# Shaping a minibinder for an aconitase B HEAT-like domain

The target is an aconitase B HEAT-like domain-containing protein from the Pseudomonas aeruginosa group, possibly just one domain of it.

Target sequence: MLTSYLTLMHAAEENGRPCPKLDVIQTQELIALLMNPPAFEEPALYELLRDRVESAPSEASQIKRSFLEAVVDEKIFCPLIGKDCASDLLAEMNK

Starting binder, 91 residues: SRVIEEFRRVLRRARRERGRDPSKLNRKSLLIVLVIEEEVGPLTPEEQRLREEGMKIVQDIVAKGRASDESWNRVLDLFERLLDAVERRAS

Computed backbone of the complex, before any changes:
């Protein structure tokens, strides 16, 4: 659950500890929200996708990559993340 | 409830913080609005209006990369009103 992730992130920040990364399920939920975002929450959702998904190699990173590739290839439409933005995010992941 | 009290603490701390970090506000705002709806169920029209008005200001602060005293306090006031409304009907 994305709310469970946000609760853990809050607790980690309050205690000065490293914040956990989004797992597979949480990444899928994040992508679903990005595809149909609640009003005005888009910048926070974008930051989570950019910064908080587990790094490669991981199943979560592969889900993020597959989503971004689908946007670049125009197989899906994402209101927040256009083709150019998705391409930039993929380039960041490949470093 | 414990959740509402924790979020009041978050808002009190944000009001006192030096630096007024837009990214931290963004994350805490998302935490509050999503978790409170999960905790108490669907928001009333008044609560939804408070949520949307608050998040609109957060979005503007993030886009500008800074917050005036007025904007910062306004969004915190809106979220406090949201918590008050939710607490009144959840008791």
């Amino acid at each position: 659950m994305l709310t469970s992730y946000l609760t853990l992130m809050h607790a980690a920040e309050e205690n000065g500890r490293p914040c956990p990364k989004l797992d597979v399920i949480q990444t899928q939920e994040l992508i679903a929200l990005l595809m149909n975002p609640p009003a005005f929450e888009e910048p926070a959702l974008y930051e989570l996708l950019r910064d908080r998904v587990e790094s490669a190699p991981s199943e979560a990173s592969q889900i993020k990559r597959s989503f971004l590739e689908a946007v670049v290839d125009e197989k899906i439409f994402c209101p927040l993340i256009g083709k150019d933005c998705a391409s930039d995010l993929l380039a960041e992941m490949n470093k | 409830s414990r959740v509402i009290e924790e979020f009041r603490r978050v808002l009190r701390r944000a009001r006192r913080e030096r630096g007024r970090d837009p990214s931290k506000l963004n994350r805490k705002s998302l935490l509050i609005v999503l978790v409170i709806e999960e905790e108490v169920g669907p928001l009333t029209p008044e609560e939804q209006r408070l949520r949307e008005e608050g998040m609109k200001i957060v979005q503007d602060i993030v886009a500008k990369g800074r917050a005036s005293d007025e904007s910062w306090n306004r969004v915190l006031d809106l979220f406090e009103r949201l918590l008050d409304a939710v607490e009144r009907r959840a008791s």

The site spans two stretches of the target. One is a helix carrying Thr3, Leu6, Met9, His10 and the acidic pair Glu13 and Glu14. The other runs from Phe40, in a loop, into a helix carrying Glu41, Pro43, Ala44 and Glu47. The binder's second helix lies across both, with its first helix near target His10 and its third near target Phe40.

All structures and outcomes here are computed by a structural model, and none has been checked by experiment. Each candidate makes one substitution in the working design, the best binder so far, and is compared with it.

## 1. R27V

What happens when Arg27, in the binder's second helix, becomes valine?

Prediction: R27V is expected to hurt badly. Arg27 rests against target Met9 and forms a salt bridge with target Glu13, although it also sits near the target's like-charged Arg52. With valine, the binder cannot be placed reliably. A short, neutral side chain probably lacks the reach and charge that suit this spot, and Arg27 stays.

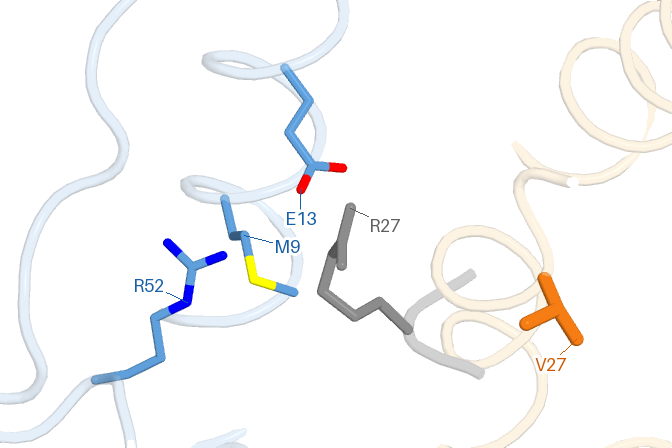
R27V laid onto the earlier design's pose, with the old side chain in gray, the new one in orange, and target Met9, Glu13 and Arg52 in blue. Throughout, dashed lines are the polar contacts of just the one model drawn; some don't hold up in repeat predictions, and the text doesn't count them.

## 2. M55V

How does valine fare in place of Met55, in the binder's third helix?

Prediction: M55V is a large predicted loss. Methionine lies against target Phe40 and Glu41, whereas the valine candidate finds no dependable binding position. Valine is also hydrophobic, but it may be too short to cover the aromatic ring. Met55 is retained.

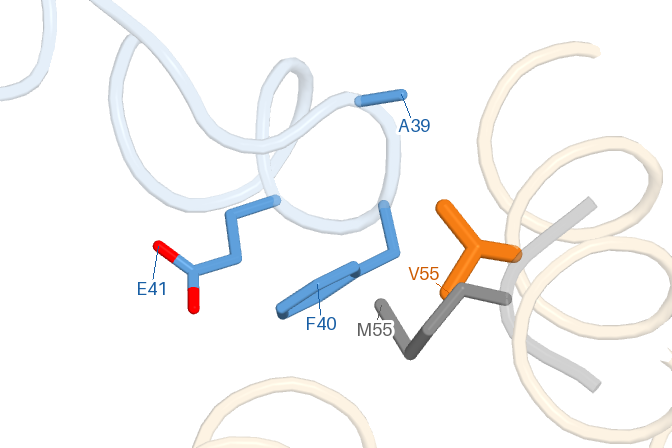
M55V beside target Ala39, Phe40 and Glu41.

## 3. R13G

What if Arg13, in the binder's first helix, is reduced to glycine?

Prediction: R13G is expected to help, and it enters the working design. Arginine forms a salt bridge with target Glu14, while glycine makes no lasting contact. The hydrogen bond from binder Ser23 to target Glu47 also disappears. These lost contacts do not explain the gain, but they show that this salt bridge is dispensable in the model.

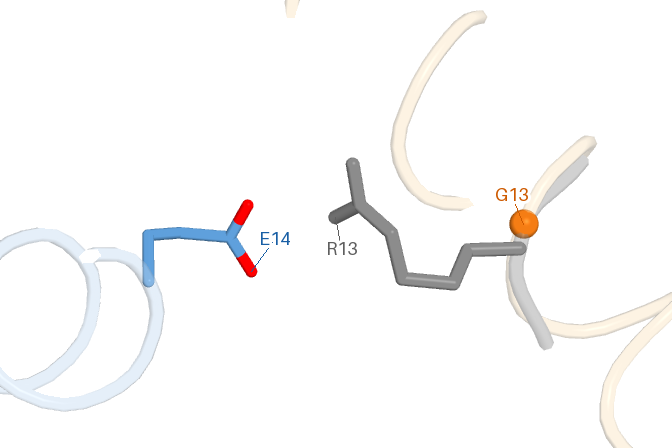
R13G and target Glu14.

## 4. L31M

Does it matter whether binder position 31, in the second helix, is leucine or methionine?

Prediction: L31M is predicted to strengthen binding and is carried forward. Both side chains nestle against target Leu6 and His10. With the partners unchanged, one possible explanation is that unbranched, flexible methionine fits the same surface more comfortably.

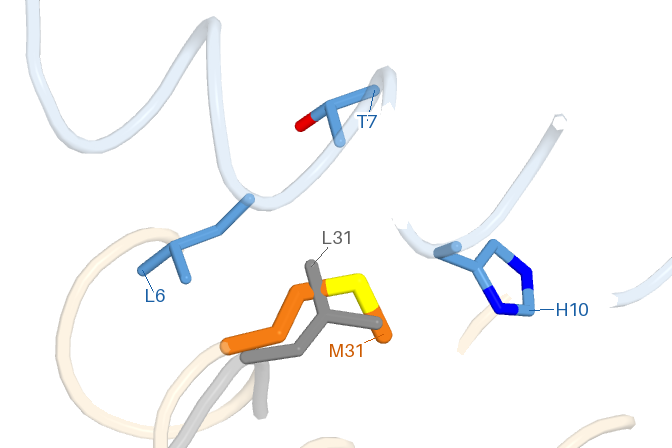
L31M with target Leu6, Thr7 and His10.

## 5. Q59L

What does leucine do in place of Gln59, in the binder's third helix?

Prediction: Q59L is a predicted loss, so glutamine stays. Either residue touches target Phe40 and Pro43, leaving no obvious cause in the contacts. Glutamine's amide can form hydrogen bonds and leucine cannot, which may matter beside a loop where backbone groups can be exposed.

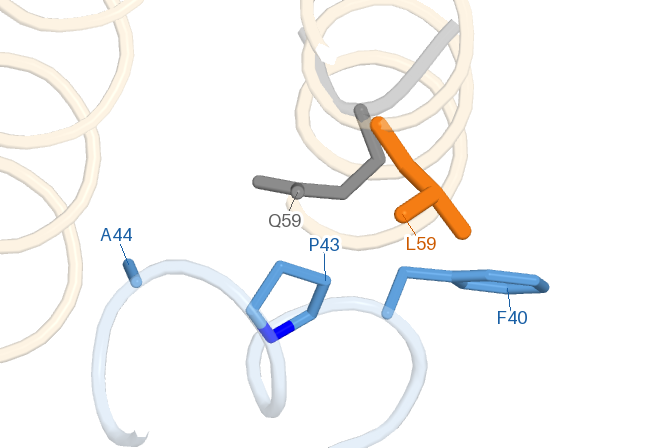
Q59L near target Phe40, Pro43 and Ala44.

## 6. M31H

How does histidine compare with the binder's new Met31?

Prediction: M31H is predicted to weaken binding. Histidine keeps the contacts with target Leu6 and His10, and adds packing and a hydrogen bond to target Thr7. However, binder Lys28 loses its hydrogen bond to target His10 and its salt bridge to Glu13. The rigid, polar ring may gain its bond at a neighbor's expense. Met31 remains.

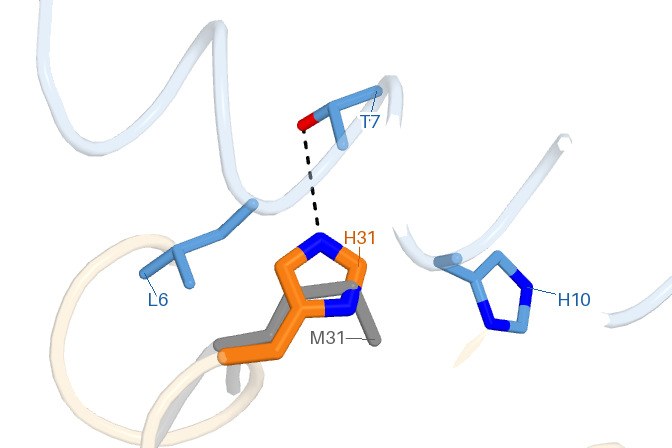
M31H alongside target Leu6, Thr7 and His10.

## 7. K28Y

What follows when Lys28, in the binder's second helix, becomes tyrosine?

Prediction: K28Y brings a large predicted loss. In the working design, lysine packs against and hydrogen-bonds to target His10, and pairs with target Glu13 and Glu14. Tyrosine only grazes that histidine, which also loses its links to binder Glu6 and Met31.

New contacts elsewhere, including hydrogen bonds from binder Ser29 and the Leu30 backbone to target Glu41, do not compensate. A flexible, positive side chain appears much better suited to this acidic patch, and Lys28 is kept.

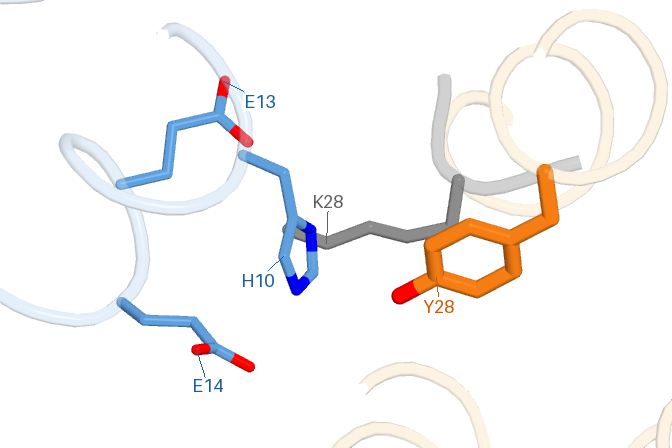
K28Y facing target His10, Glu13 and Glu14.

## 8. L34K

What is the effect of replacing Leu34, in the binder's second helix, with lysine?

Prediction: L34K is a predicted gain and joins the working design. Leucine touches target Leu6, while lysine lies against target Thr3 and forms a salt bridge with Glu41. A polar side chain plausibly suits these neighbors better.

The rest of the interface shifts too. Binder Ser23 regains its hydrogen bond to target Glu47 and binder Arg27 reaches target Leu6, while the salt bridges from Arg27 to target Glu13 and from Lys28 to target Glu14 drop out.

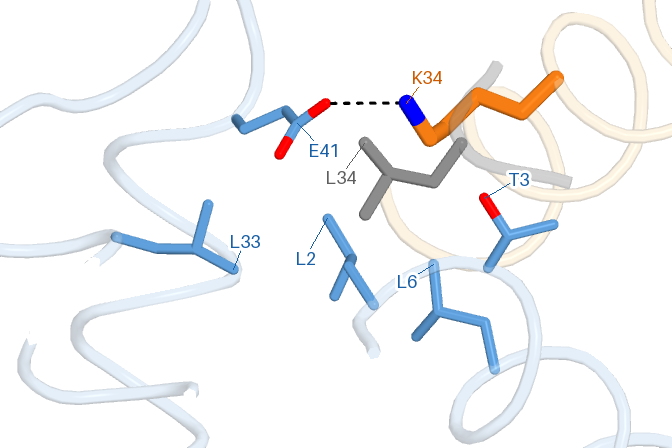
L34K among target Leu2, Thr3, Leu6, Leu33 and Glu41.

## 9. L30A

What happens if Leu30, in the binder's second helix, is trimmed to alanine?

Prediction: L30A is expected to hurt severely. Leucine bridges both stretches of the site, touching target Leu6, Phe40 and Glu41. With alanine, the model gives no trustworthy arrangement of the complex. A lone methyl group probably leaves a gap at the center of the interface, so Leu30 stays.

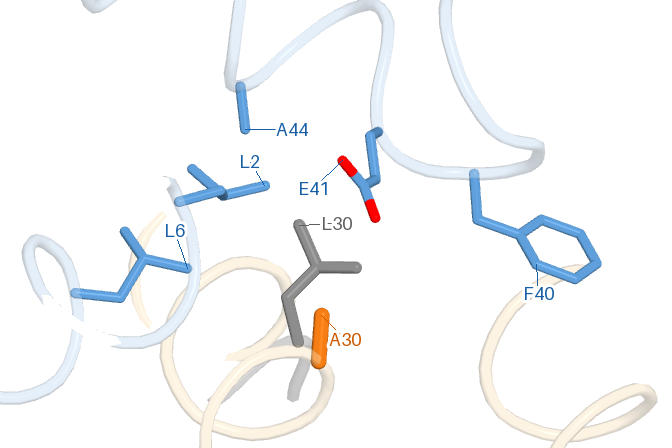
L30A laid onto the earlier design's pose, with target Leu2, Leu6, Phe40, Glu41 and Ala44.

## 10. M55D

How does the binder respond to aspartate in place of Met55?

Prediction: M55D is predicted to weaken binding sharply and is set aside. Aspartate still touches target Phe40, but binder Leu30 loses its packing against target Leu6 and Phe40. Added contacts around target Leu2 and Thr3 do not make up for it. Together with the valine result, this suggests that position 55 needs both length and nonpolar character.

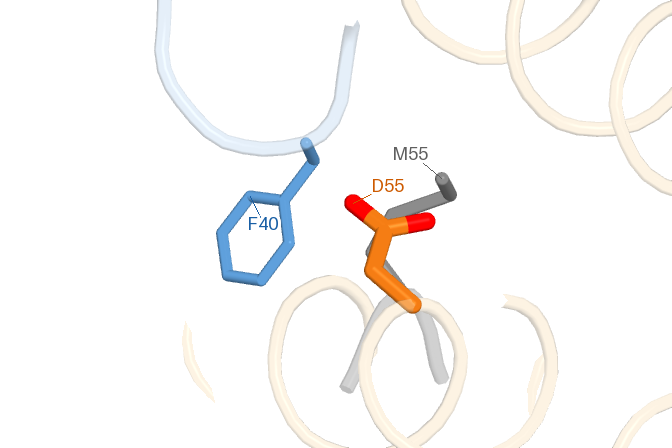
M55D next to target Phe40.

## 11. K56R

What changes when Lys56, in the binder's third helix, becomes arginine?

Prediction: K56R is expected to make little difference. Lysine rests on target Phe40, while arginine only brushes it, so this contact seems to contribute little. The working design keeps lysine.

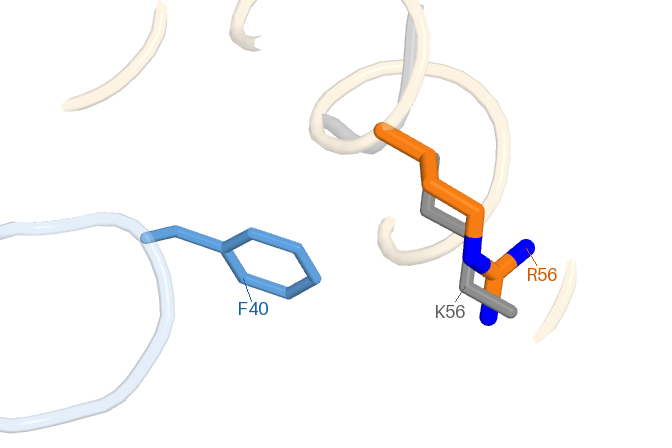
K56R and target Phe40.

## 12. K56E

What about reversing the charge of binder Lys56 with glutamate?

Prediction: K56E leaves predicted binding about the same. Glutamate lies against target Phe40 as lysine does, presumably through the carbon portion of its side chain. The sign of the charge appears unimportant here, and Lys56 stays.

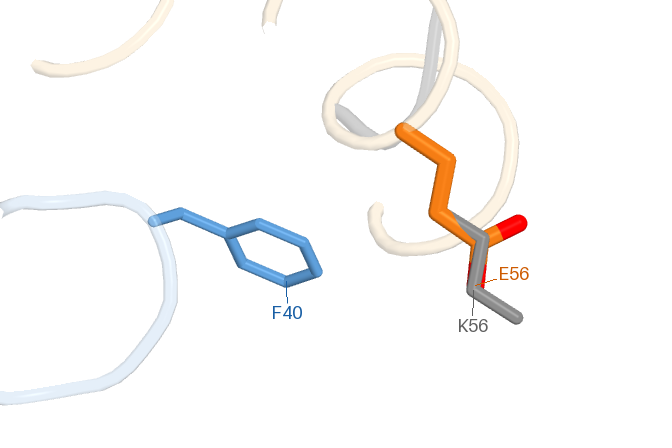
K56E beside target Phe40.

## 13. R27M

How does methionine perform in place of binder Arg27?

Prediction: R27M is a large predicted loss. Arginine now packs against target Leu6 and Met9. Methionine keeps target Met9 but otherwise turns to Ala44, Glu47 and Leu48. Meanwhile, binder Lys28 loses its hydrogen bond to target His10, Leu30 leaves target Phe40, and Met31 leaves target Thr7. The new packing may pull the second helix out of its preferred position. Arg27 is retained.

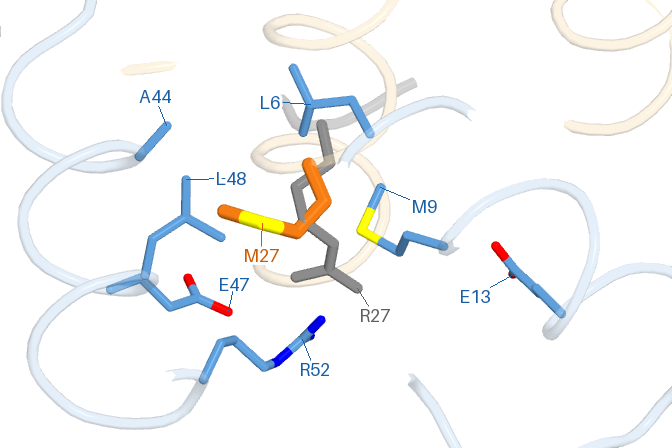
R27M with target Leu6, Met9, Glu13, Ala44, Glu47, Leu48 and Arg52.

## 14. V35Q

What does glutamine do in place of Val35, in the binder's second helix?

Prediction: V35Q is expected to hurt greatly, so valine stays. Valine only skims target Thr3 and Thr7, and glutamine skims Thr7, a difference too small to explain the result. Farther away, binder Lys34 loses its salt bridge to target Glu41, Lys56 leaves target Phe40, and Val62 leaves target Pro43, although binder Glu52 gains contact with Phe40. The longer side chain may disturb how the helices sit.

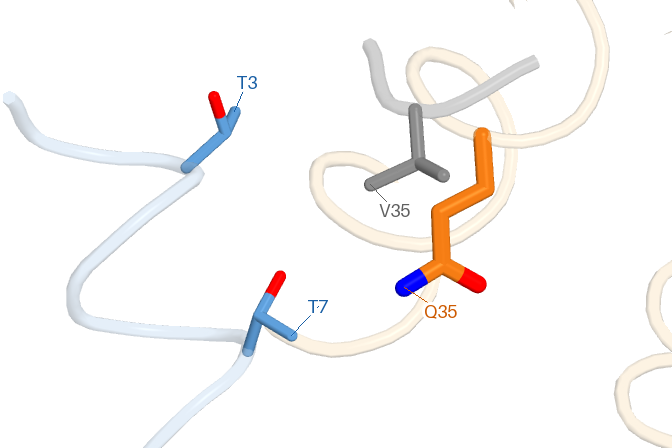
V35Q near target Thr3 and Thr7.

## 15. R27I

How does isoleucine compare with binder Arg27?

Prediction: R27I is predicted to weaken binding greatly. Like methionine, isoleucine keeps target Met9 and trades Leu6 for Ala44, Glu47 and Leu48. Binder Asn26 gains hydrogen bonds to the target backbone, but binder Leu30, Met31 and Lys34 lose contact with target Phe40, Thr7 and Thr3, respectively.

Arg27 stays. The three nonpolar replacements suggest that its long, charged side chain helps orient the binder on this acidic surface, even without a steady salt bridge.

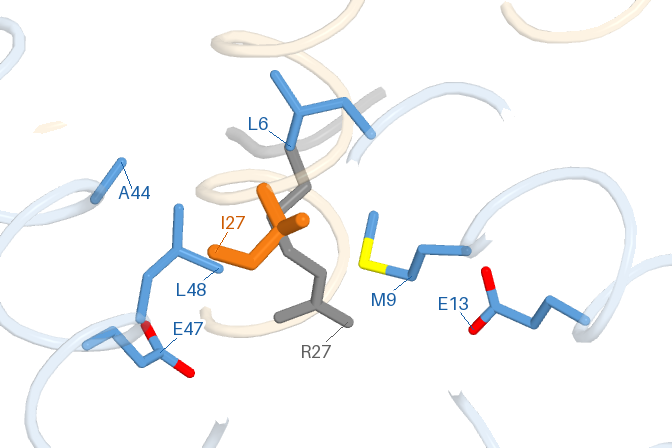
R27I among target Leu6, Met9, Glu13, Ala44, Glu47 and Leu48.

## 16. K34N

What if the binder's Lys34 becomes asparagine?

Prediction: K34N is expected to be roughly neutral, and lysine is kept. Asparagine gives up the salt bridge to target Glu41, but stays against target Thr3 and hydrogen-bonds to it. This suggests that the earlier gain over leucine reflects a preference for polar contacts, with no strict need for positive charge.

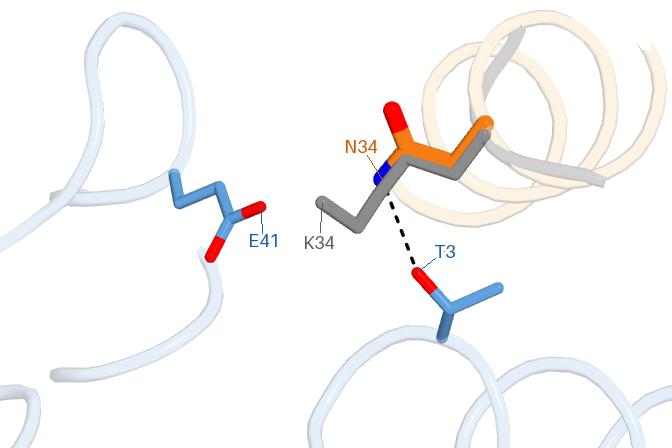
K34N with target Thr3 and Glu41.

## The resulting design

The best design combines R13G, L31M and L34K. It is a large predicted gain over the start, and its interface is modelled with confidence.

Final sequence: SRVIEEFRRVLRGARRERGRDPSKLNRKSLMIVKVIEEEVGPLTPEEQRLREEGMKIVQDIVAKGRASDESWNRVLDLFERLLDAVERRAS

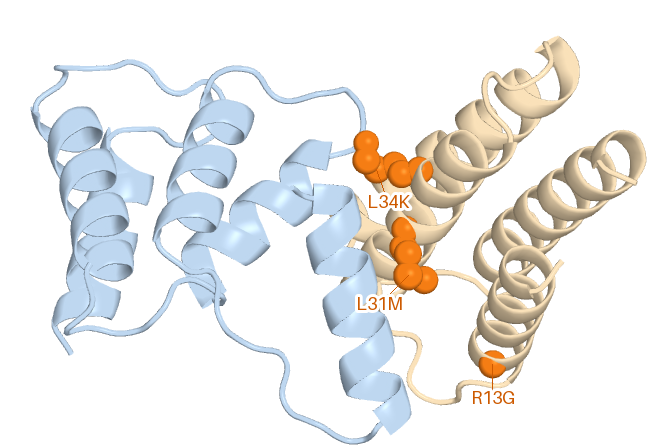
The whole final complex, with the target in pale blue, the binder in pale orange, and the substitutions R13G, L31M and L34K as orange spheres.

## What this target wants from a binder

The predictions favor a nonpolar center with side chains long enough to fill it. Binder Leu30 spans target Leu6 and Phe40, Met31 fits against target Leu6, Thr7 and His10, and Met55 covers target Phe40.

Around that center, they favor polar and positive residues. Arginine suits binder position 27, beside target Met9, and lysine suits position 28, by target His10 and Glu13. Position 34 takes lysine or asparagine next to target Thr3. Glutamine is preferred to leucine at 59, where in the final design it hydrogen-bonds to the backbone of target Phe40. Position 56 accepts either charge, and glycine does better than arginine at 13.

The changes to avoid, by these predictions, are nonpolar residues at binder position 27, tyrosine at 28, alanine at 30, histidine at 31, glutamine in place of Val35, and short or acidic side chains at 55. Extra contacts are a poor guide on their own, because several candidates gain them while loosening the hold of binder Lys28 or Leu30.